Student: This site on the gammaproteobacterial SSU ribosomal protein S30P/sigma 54 modulation protein mixes acidic and basic side chains with tyrosines and aliphatic groups. How can a nanobody pair with both kinds of charge while covering the nonpolar surface?

The target is: MIIDITSKSIDITPTIRERIENRFAKLEKPQIPLIKPQVIITREKQDYKVEAKIGVPNGQLFASEQHEDLYAAINGLGHKLERQLRRHHTKPITERVDSSLDVNQSASSNL

The starting nanobody is: QVQLQESGGGLVQPGGSLRLSCAASGFSFSDYSMRWYRQAPGEEREFVAFILGDASDINYADSVKGRFTISRDNGKNTLYLQMNSLKPEDTAVYFCVAIDDDGDRSWGQGTQVTVSS

The two are predicted to dock like this:
């Protein structure tokens, strides 16, 4: 899975990238493609904020997690996305408003 | 089983230096973020410093910035805290903390640091 991982506050090392990629691999399902996943990491004082935006058929997912430990924030983000994927499957698609998940929401929170 | 053992504490005069060590075993040390906390008598535990598993990001409490340096040697499974320009306000028990991917903390037993004339 190719994930666009960015931060203005920390370096995205190979170790950090691997942690995110491994956690996001658990989200993959054959029947639900994950489209252009994006992750933004911000260090806010003593905490890390991780935000994700993921395209899915007929919708988008957005999640945010904050924790004092980056690896725990990544894991919590993955759990939130898993829950949203389950709700996306069980909800009528016509009730979703795609415009609420626009491409710039996660990036603007760090600037 | 996560095991953390601090050492290097002691009595030192104001302006002095100490180096704390935390020997880690029972887990893959390089996979864990590490922190130092301290607790003075009658006070809540206070954050001192943290370091990511690969040492790529480090942060300090404002009260120790510029005086304390956190580091790790992943080859020796050891966390360090170099404490310079010590003040009486730094008197506390210092704890080494490992944080897993669920955010659960494992604490060492602590080492006493006393800064006094």
């Amino acid at each position: 899975m190719i994930i666009d991982i960015t931060s203005k506050s920390i370096d995205i090392t190979p170790t950090i990238r691997e942690r995110i990629e491994n956690r996001f691999a658990k989200l993959e399902k054959p029947q639900i493609p994950l489209i252009k996943p994006q992750v933004i990491i911000t260090r806010e004082k003593q905490d890390y904020k991780v935000e994700a935006k993921i395209g899915v058929p007929n919708g988008q997912l957005f999640a945010s997690e904050q924790h004092e430990d980056l690896y725990a924030a990544i894991n919590g983000l993955g759990h939130k996305l898993e829950r949203q994927l389950r709700r996306h499957h069980t909800k009528p698609i016509t009730e979703r408003v795609d415009s609420s998940l626009d491409v710039n929401q996660s990036a603007s929170s760090n600037l | 089983q996560v095991q953390l053992q601090e050492s290097g504490g002691g009595l030192v005069q104001p302006g002095g230096s100490l180096r704390l060590s935390c020997a880690a075993s029972g887990f893959s040390f390089s996979d864990y973020s590490m922190r130092w906390y301290r607790q003075a008598p009658g006070e809540e535990r206070e954050f001192v410093a943290f370091i990511l598993g690969d040492a790529s990001d480090i942060n300090y409490a404002d009260s120790v910035k510029g005086r304390f340096t956190i580091s790790r040697d992943n080859g020796k499974n050891t966390l360090y805290l170099q404490m310079n320009s010590l003040k009486p306000e730094d008197t506390a028990v210092y704890f080494c903390v490992a944080i897993d991917d669920d955010g659960d903390r494992s604490w060492g037993q602590g080492t006493q640091v006393t800064v006094s004339s």

Tutor: All structures and binding changes here are computed predictions, not observations. Numbering runs sequentially along each chain, without an antibody scheme. At the start, binder Arg35 and Arg105 pair with target Glu68, while binder Asp57 and Asp101 pair with target Arg43 and Arg19, respectively. Binder Phe50 and Leu52 lie against target Tyr48.

Student: In CDR1, Arg35 rests on target Glu68, forming a salt bridge and a hydrogen bond to its backbone. What about lysine in place of Arg35, with leucine in place of Phe50, the CDR2 ring on target Tyr48?

Tutor: Predicted binding is greatly reduced. No reliable pose emerges, so the new contacts are unknown, and either substitution could be responsible. The starting design remains the template, meaning the best design so far, on which each mutant is built.

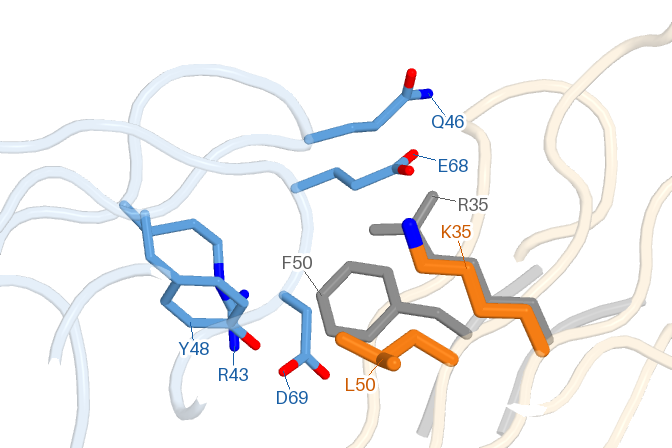
Lysine in place of Arg35 and leucine in place of Phe50 near target Tyr48 and Glu68, with old side chains gray, new ones orange and target residues blue. Here and below, any dashes link polar atoms that lie close in one sampled model; a bond that most other predictions lack is treated as absent in the text.

Student: And lysine in place of Arg35 alone, opposite that same glutamate?

Tutor: This too is predicted to destabilize the complex severely, leaving its geometry uncertain. Lysine keeps the charge but lacks arginine's broad hydrogen-bonding group, which may matter in this particular template.

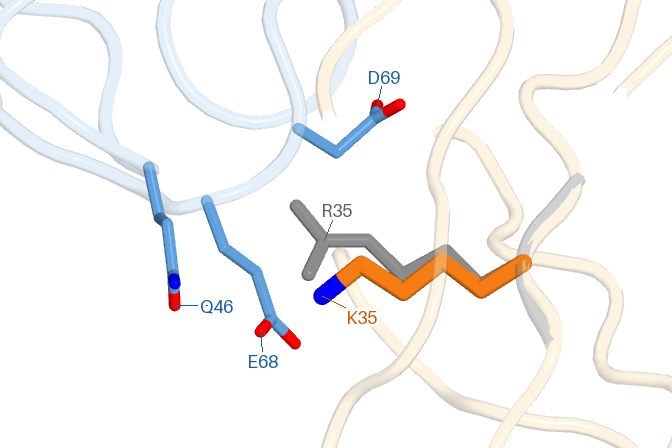
Lysine in place of Arg35, laid onto the earlier pose near target Gln46, Glu68 and Asp69.

Student: In CDR3, Ile99 sits against target Asp69, and Asp102 hydrogen-bonds to target Asn75. What follows from leucine in place of Ile99 and glutamate in place of Asp102?

Tutor: The modelled interaction gets stronger, and this mutant becomes the template. Leu99 only grazes target Glu68 and Asp69, while Glu102 keeps the bond to Asn75. Binder Asp101 loses its salt bridge to target Arg19 and settles against target Tyr71. These contacts do not clearly explain the gain.

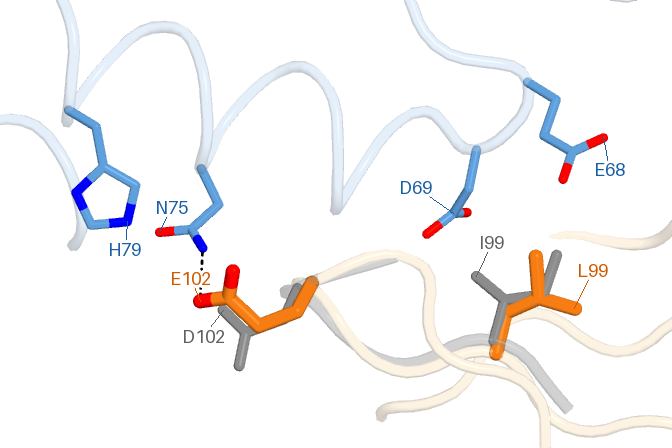
Leucine in place of Ile99 and glutamate in place of Asp102, near target Glu68, Asp69 and Asn75.

Student: In CDR2, Phe50 touches target Tyr48 and Leu52 touches target Leu70. How about leucine in place of Phe50 with histidine in place of Leu52?

Tutor: The pair is far inferior by the score and has no dependable pose. Polar histidine may suit the target's leucine poorly, though its effect cannot be separated from the loss of the phenyl ring.

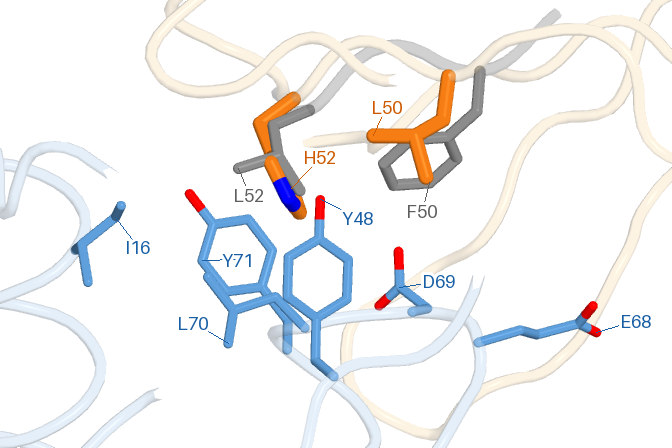
Leucine in place of Phe50 and histidine in place of Leu52, near target Tyr48, Leu70 and Tyr71.

Student: Asp57 in CDR2 forms a salt bridge with target Arg43, and both touches and hydrogen-bonds to target Tyr48. What does asparagine in place of Asp57 do?

Tutor: It is computed to be highly unfavorable, and the binder cannot be placed with confidence. Asparagine has nearly the same shape and can still form hydrogen bonds, so the negative charge facing Arg43 is probably what matters.

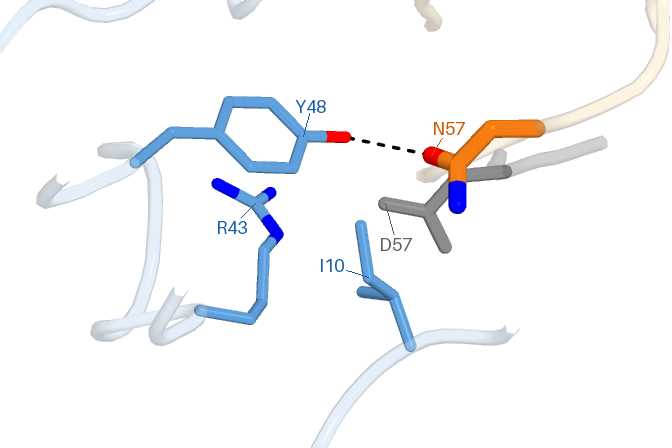
Asparagine in place of Asp57, near target Ile10, Arg43 and Tyr48.

Student: Ser33 in CDR1 hydrogen-bonds to target Asp69. What about glycine in place of Ser33?

Tutor: The modelled interaction gets much weaker, with no trustworthy arrangement of the chains. Glycine removes the hydroxyl that serves the target's aspartate and makes the backbone more flexible; either could contribute.

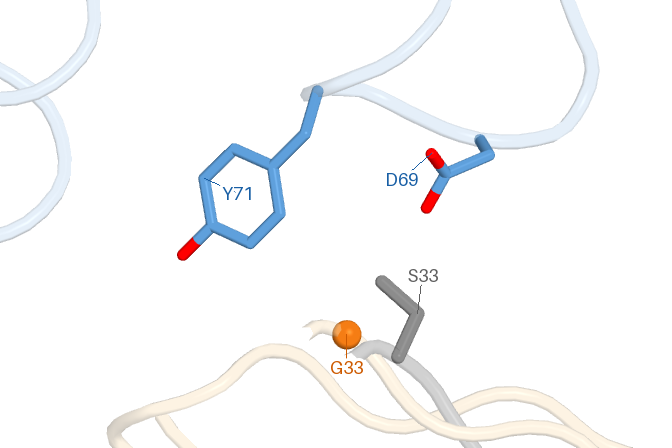
Glycine in place of Ser33, near target Asp69 and Tyr71.

Student: Arg105 in CDR3 makes a salt bridge with target Glu68. How does lysine in place of Arg105 fare?

Tutor: Predicted binding is improved, and Lys105 joins the template. The salt bridge persists, and binder Phe50 gains contact with target Asp69. A positive charge seems sufficient here, and the benefit may come from a small adjustment in packing.

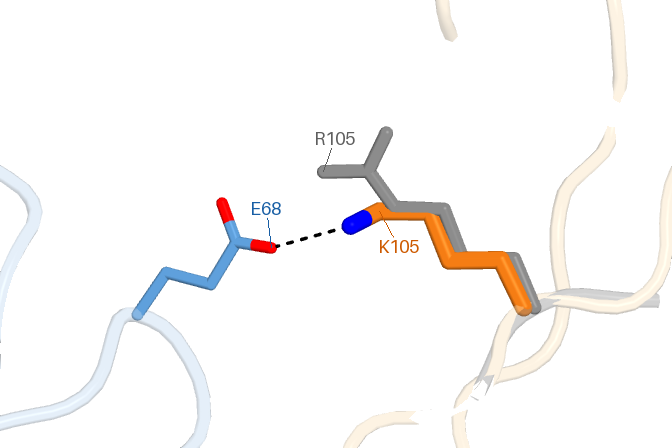
Lysine in place of Arg105, beside target Glu68.

Student: Consider threonine in place of Ser28, lysine in place of Arg35 and valine in place of Asp101. Ser28 in CDR1 has no lasting target contact, and Arg35 still holds target Glu68. Asp101 in CDR3 touches target Tyr71 and makes a backbone hydrogen bond to target Asn75.

Tutor: Together they are predicted to stabilize the complex, and all three enter the template. Thr28 stays out of steady contact. Lys35 keeps the packing and salt bridge with Glu68, but not the bond to its backbone. Val101 retains its backbone bond and now lies against Asn75, while binder Asp54 gains a backbone bond to Tyr71.

Valine may be easier than aspartate to shield from water on this helix, but no mutant isolates it. Lys35, damaging alone in the starting design, is apparently tolerated in this different setting.

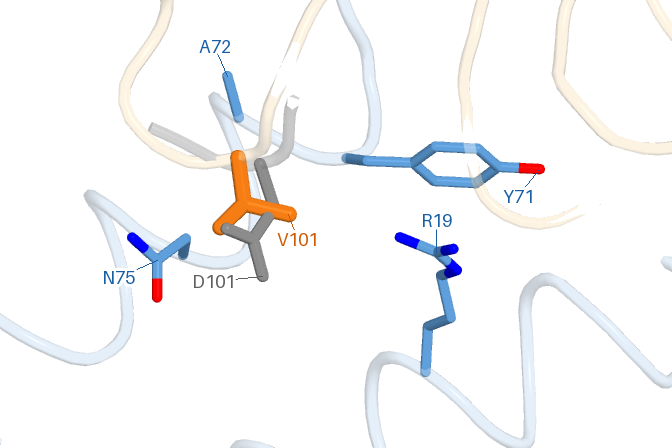
Valine in place of Asp101, near target Arg19, Tyr71, Ala72 and Asn75.

Student: Asn59 in CDR2 leans on target Arg43 and hydrogen-bonds to it. What happens with proline in place of Asn59?

Tutor: Predicted binding is essentially unchanged, and the template keeps asparagine. Proline still touches Arg43 without the hydrogen bond. The backbone bonds from binder Ile58 to Arg43 and from binder Asp54 to target Tyr71 disappear, while binder Leu99 gains contact with target Glu68. Those bonds may be worth little, or the new packing may compensate.

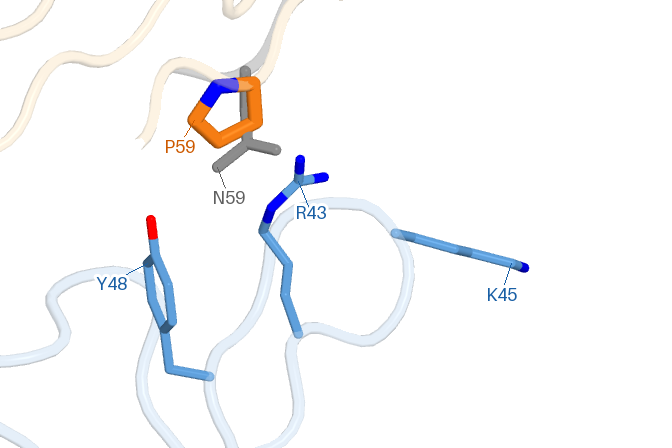
Proline in place of Asn59, near target Arg43, Lys45 and Tyr48.

Student: Binder Leu52 now nestles among target Ile16, Leu70 and Tyr71, and Val101 meets target Asn75. What about asparagine in place of Leu52 plus lysine in place of Val101?

Tutor: This mutant is far inferior by the score, and its pose is unresolved. An amide probably fits that nonpolar patch badly, and lysine might be repelled by target Arg19, but the effects are not separable.

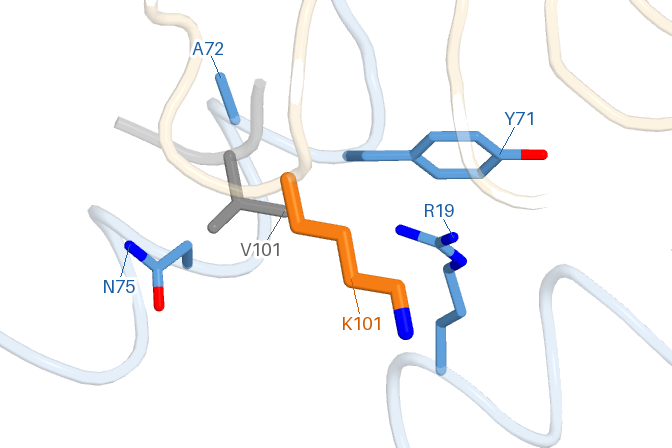
Lysine in place of Val101, laid onto the earlier pose near target Arg19, Tyr71 and Asn75.

Student: Gly53 in CDR2 hydrogen-bonds through its backbone to target Tyr71. What of arginine in place of Gly53?

Tutor: Predicted binding is sharply reduced. Arginine lies against Tyr71, but the backbone bonds to that tyrosine from binder positions 53 and 54 are lost, as is the one from binder Asp31 to target Arg19. A side chain here probably displaces the loop, and new packing, such as binder Leu52 on target Tyr48, does not make up for it.

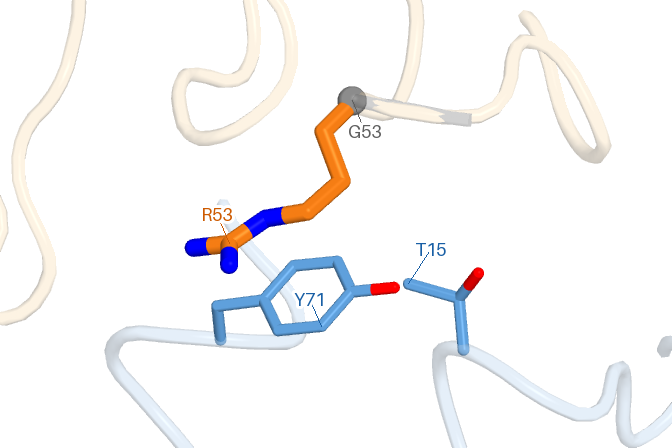
Arginine in place of Gly53, near target Thr15 and Tyr71.

Student: Take glutamate in place of Asp31, tyrosine in place of Asp57 and methionine in place of Gly103. Asp31 in CDR1 has a salt bridge and backbone bond to target Arg19. Asp57 engages target Ile10, Arg43 and Tyr48, and Gly103 in CDR3 just brushes target His67 and Ala72.

Tutor: The combination is computed to be strongly unfavorable and yields no credible pose. Losing the charge at position 57 is a plausible cause, given the asparagine mutant there, although added bulk at any of these positions could also hurt.

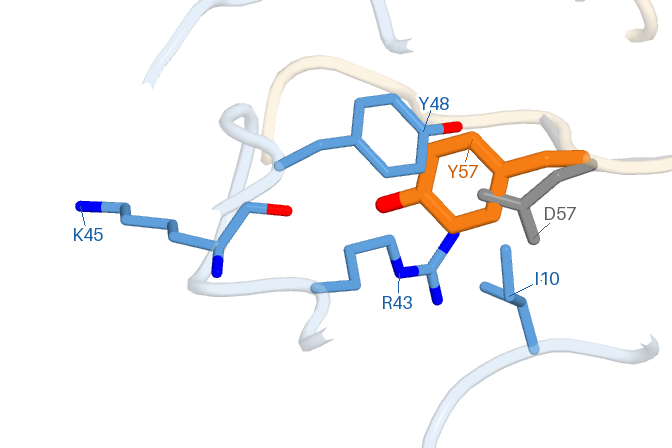
Tyrosine in place of Asp57, laid onto the earlier pose near target Ile10, Arg43 and Tyr48.

Student: Binder Leu99 currently rests on target Asp69. How does phenylalanine in place of Leu99 compare?

Tutor: The modelled interaction gets weaker. The ring reaches target His67, Glu68 and Asp69, but binder Val101 loses its packing against target Asn75. The larger group may shift CDR3, or screen the acids from water without offering them polar partners.

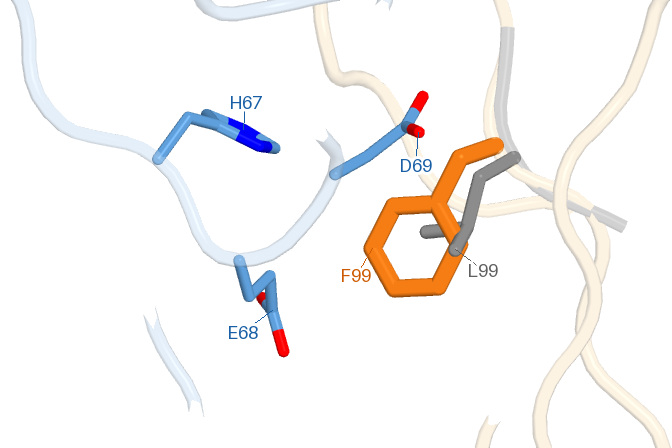
Phenylalanine in place of Leu99, near target His67, Glu68 and Asp69.

Student: Asp54 in CDR2 hydrogen-bonds to target Thr13, touches target Thr15 and bonds through its backbone to target Tyr71. What about leucine in place of Asp54?

Tutor: It is predicted to destabilize the complex greatly, and no pose is reliable. Leucine's side chain cannot accept a hydrogen bond, which suggests that this threonine-lined edge needs a polar partner.

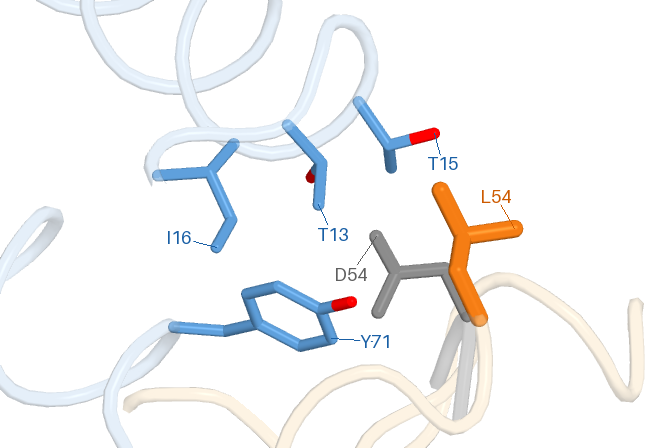
Leucine in place of Asp54, laid onto the earlier pose near target Thr13, Thr15 and Tyr71.

Student: And aspartate in place of Leu52, which contacts target Ile16, Leu70 and Tyr71?

Tutor: Predicted binding is drastically reduced, with no well-defined complex. Burying a carboxylate among nonpolar groups is probably costly. This single substitution supports the reading that histidine and asparagine are also too polar here.

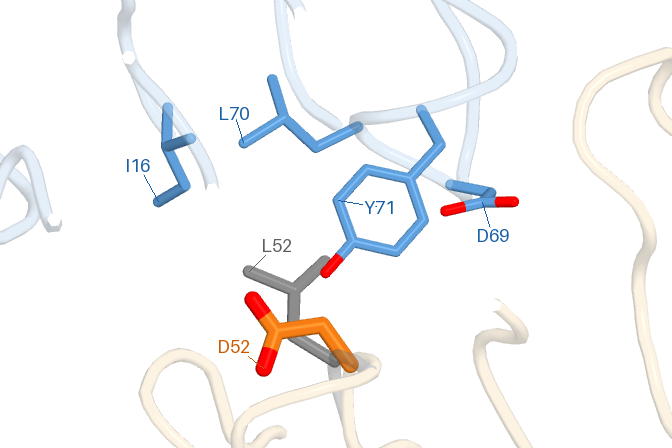
Aspartate in place of Leu52, laid onto the earlier pose near target Ile16, Leu70 and Tyr71.

Student: What about serine in place of Gly53, methionine in place of Ile58 and serine in place of Asn59, all in CDR2? The glycine backbone bonds to target Tyr71, while the Ile58 backbone and Asn59 bond to target Arg43.

Tutor: That mutant is inferior by the score. Ser53 touches and hydrogen-bonds to Tyr71, but the backbone bonds from binder positions 53 and 54 vanish, as they do with arginine. Ser59 still bonds to Arg43, which Met58 scarcely reaches, and binder Asp57 loses its packing on target Tyr48. A shifted loop seems likely, though no single substitution can be blamed.

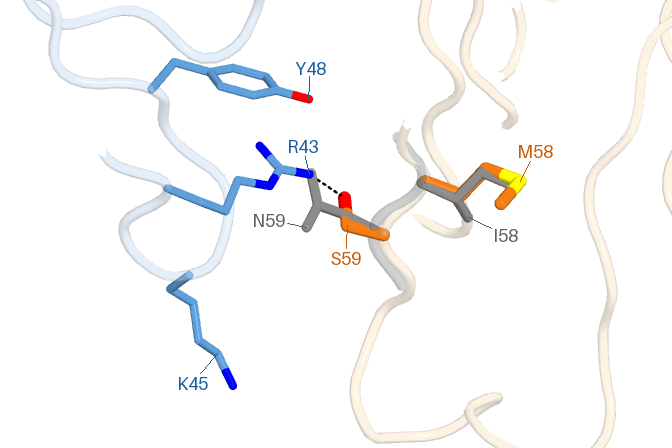
Methionine in place of Ile58 and serine in place of Asn59, near target Arg43, Lys45 and Tyr48.

Student: Binder Phe50 lies against target Tyr48 and Asp69. What does serine in place of Phe50 do?

Tutor: Predicted binding is about the same, so the template stays. Serine makes no lasting target contact, binder Lys35 loses its packing on target Glu68, and binder Asp54 loses its bond to target Tyr71. However, binder Leu52 and Asn59 now engage Tyr48, and binder Tyr37 hydrogen-bonds to Glu68. Neighbors appear to compensate for the missing ring.

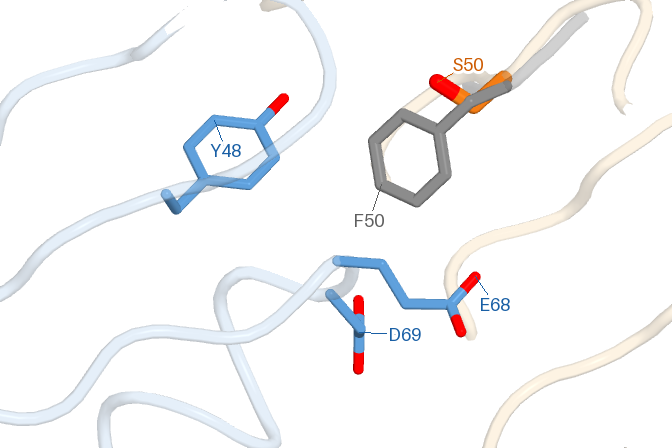
Serine in place of Phe50, near target Tyr48, Glu68 and Asp69.

Student: Which design is best overall?

Tutor: It is the template carrying Thr28, Lys35, Leu99, Val101, Glu102 and Lys105. It is far superior to the start by the score, and its interface is predicted with confidence.

Its sequence is: QVQLQESGGGLVQPGGSLRLSCAASGFTFSDYSMKWYRQAPGEEREFVAFILGDASDINYADSVKGRFTISRDNGKNTLYLQMNSLKPEDTAVYFCVALDVEGDKSWGQGTQVTVSS

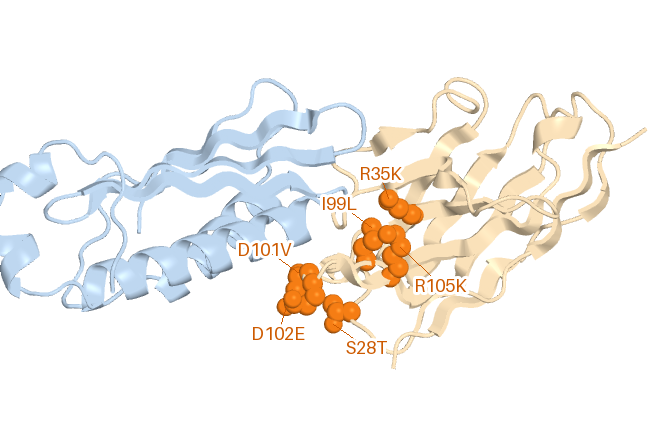
The whole final complex, with the target pale blue, the binder pale orange and side chains that differ from the start as orange spheres.

Student: So what does this target want from a binder?

Tutor: The predictions favor a CDR2 with nonpolar Leu52 against target Ile16, Leu70 and Tyr71, and Gly53 allowing backbone bonds to that tyrosine. They also favor polar Asp54 by target Thr13 and negatively charged Asp57 opposite target Arg43. At the target's acidic loop, they favor the binder's Ser33 hydroxyl for Asp69 and positive charges at binder positions 35 and 105 for Glu68, with lysine at 35 depending on its setting. Binder Val101 and Glu102 meet target Asn75, though neither is tested alone, and binder positions 50 and 59 allow some variation.

The predictions argue against polar or charged groups at binder position 52, a side chain at 53, a nonpolar one at 54, loss of the hydroxyl at 33 or the charge at 57, and an aromatic ring at 99.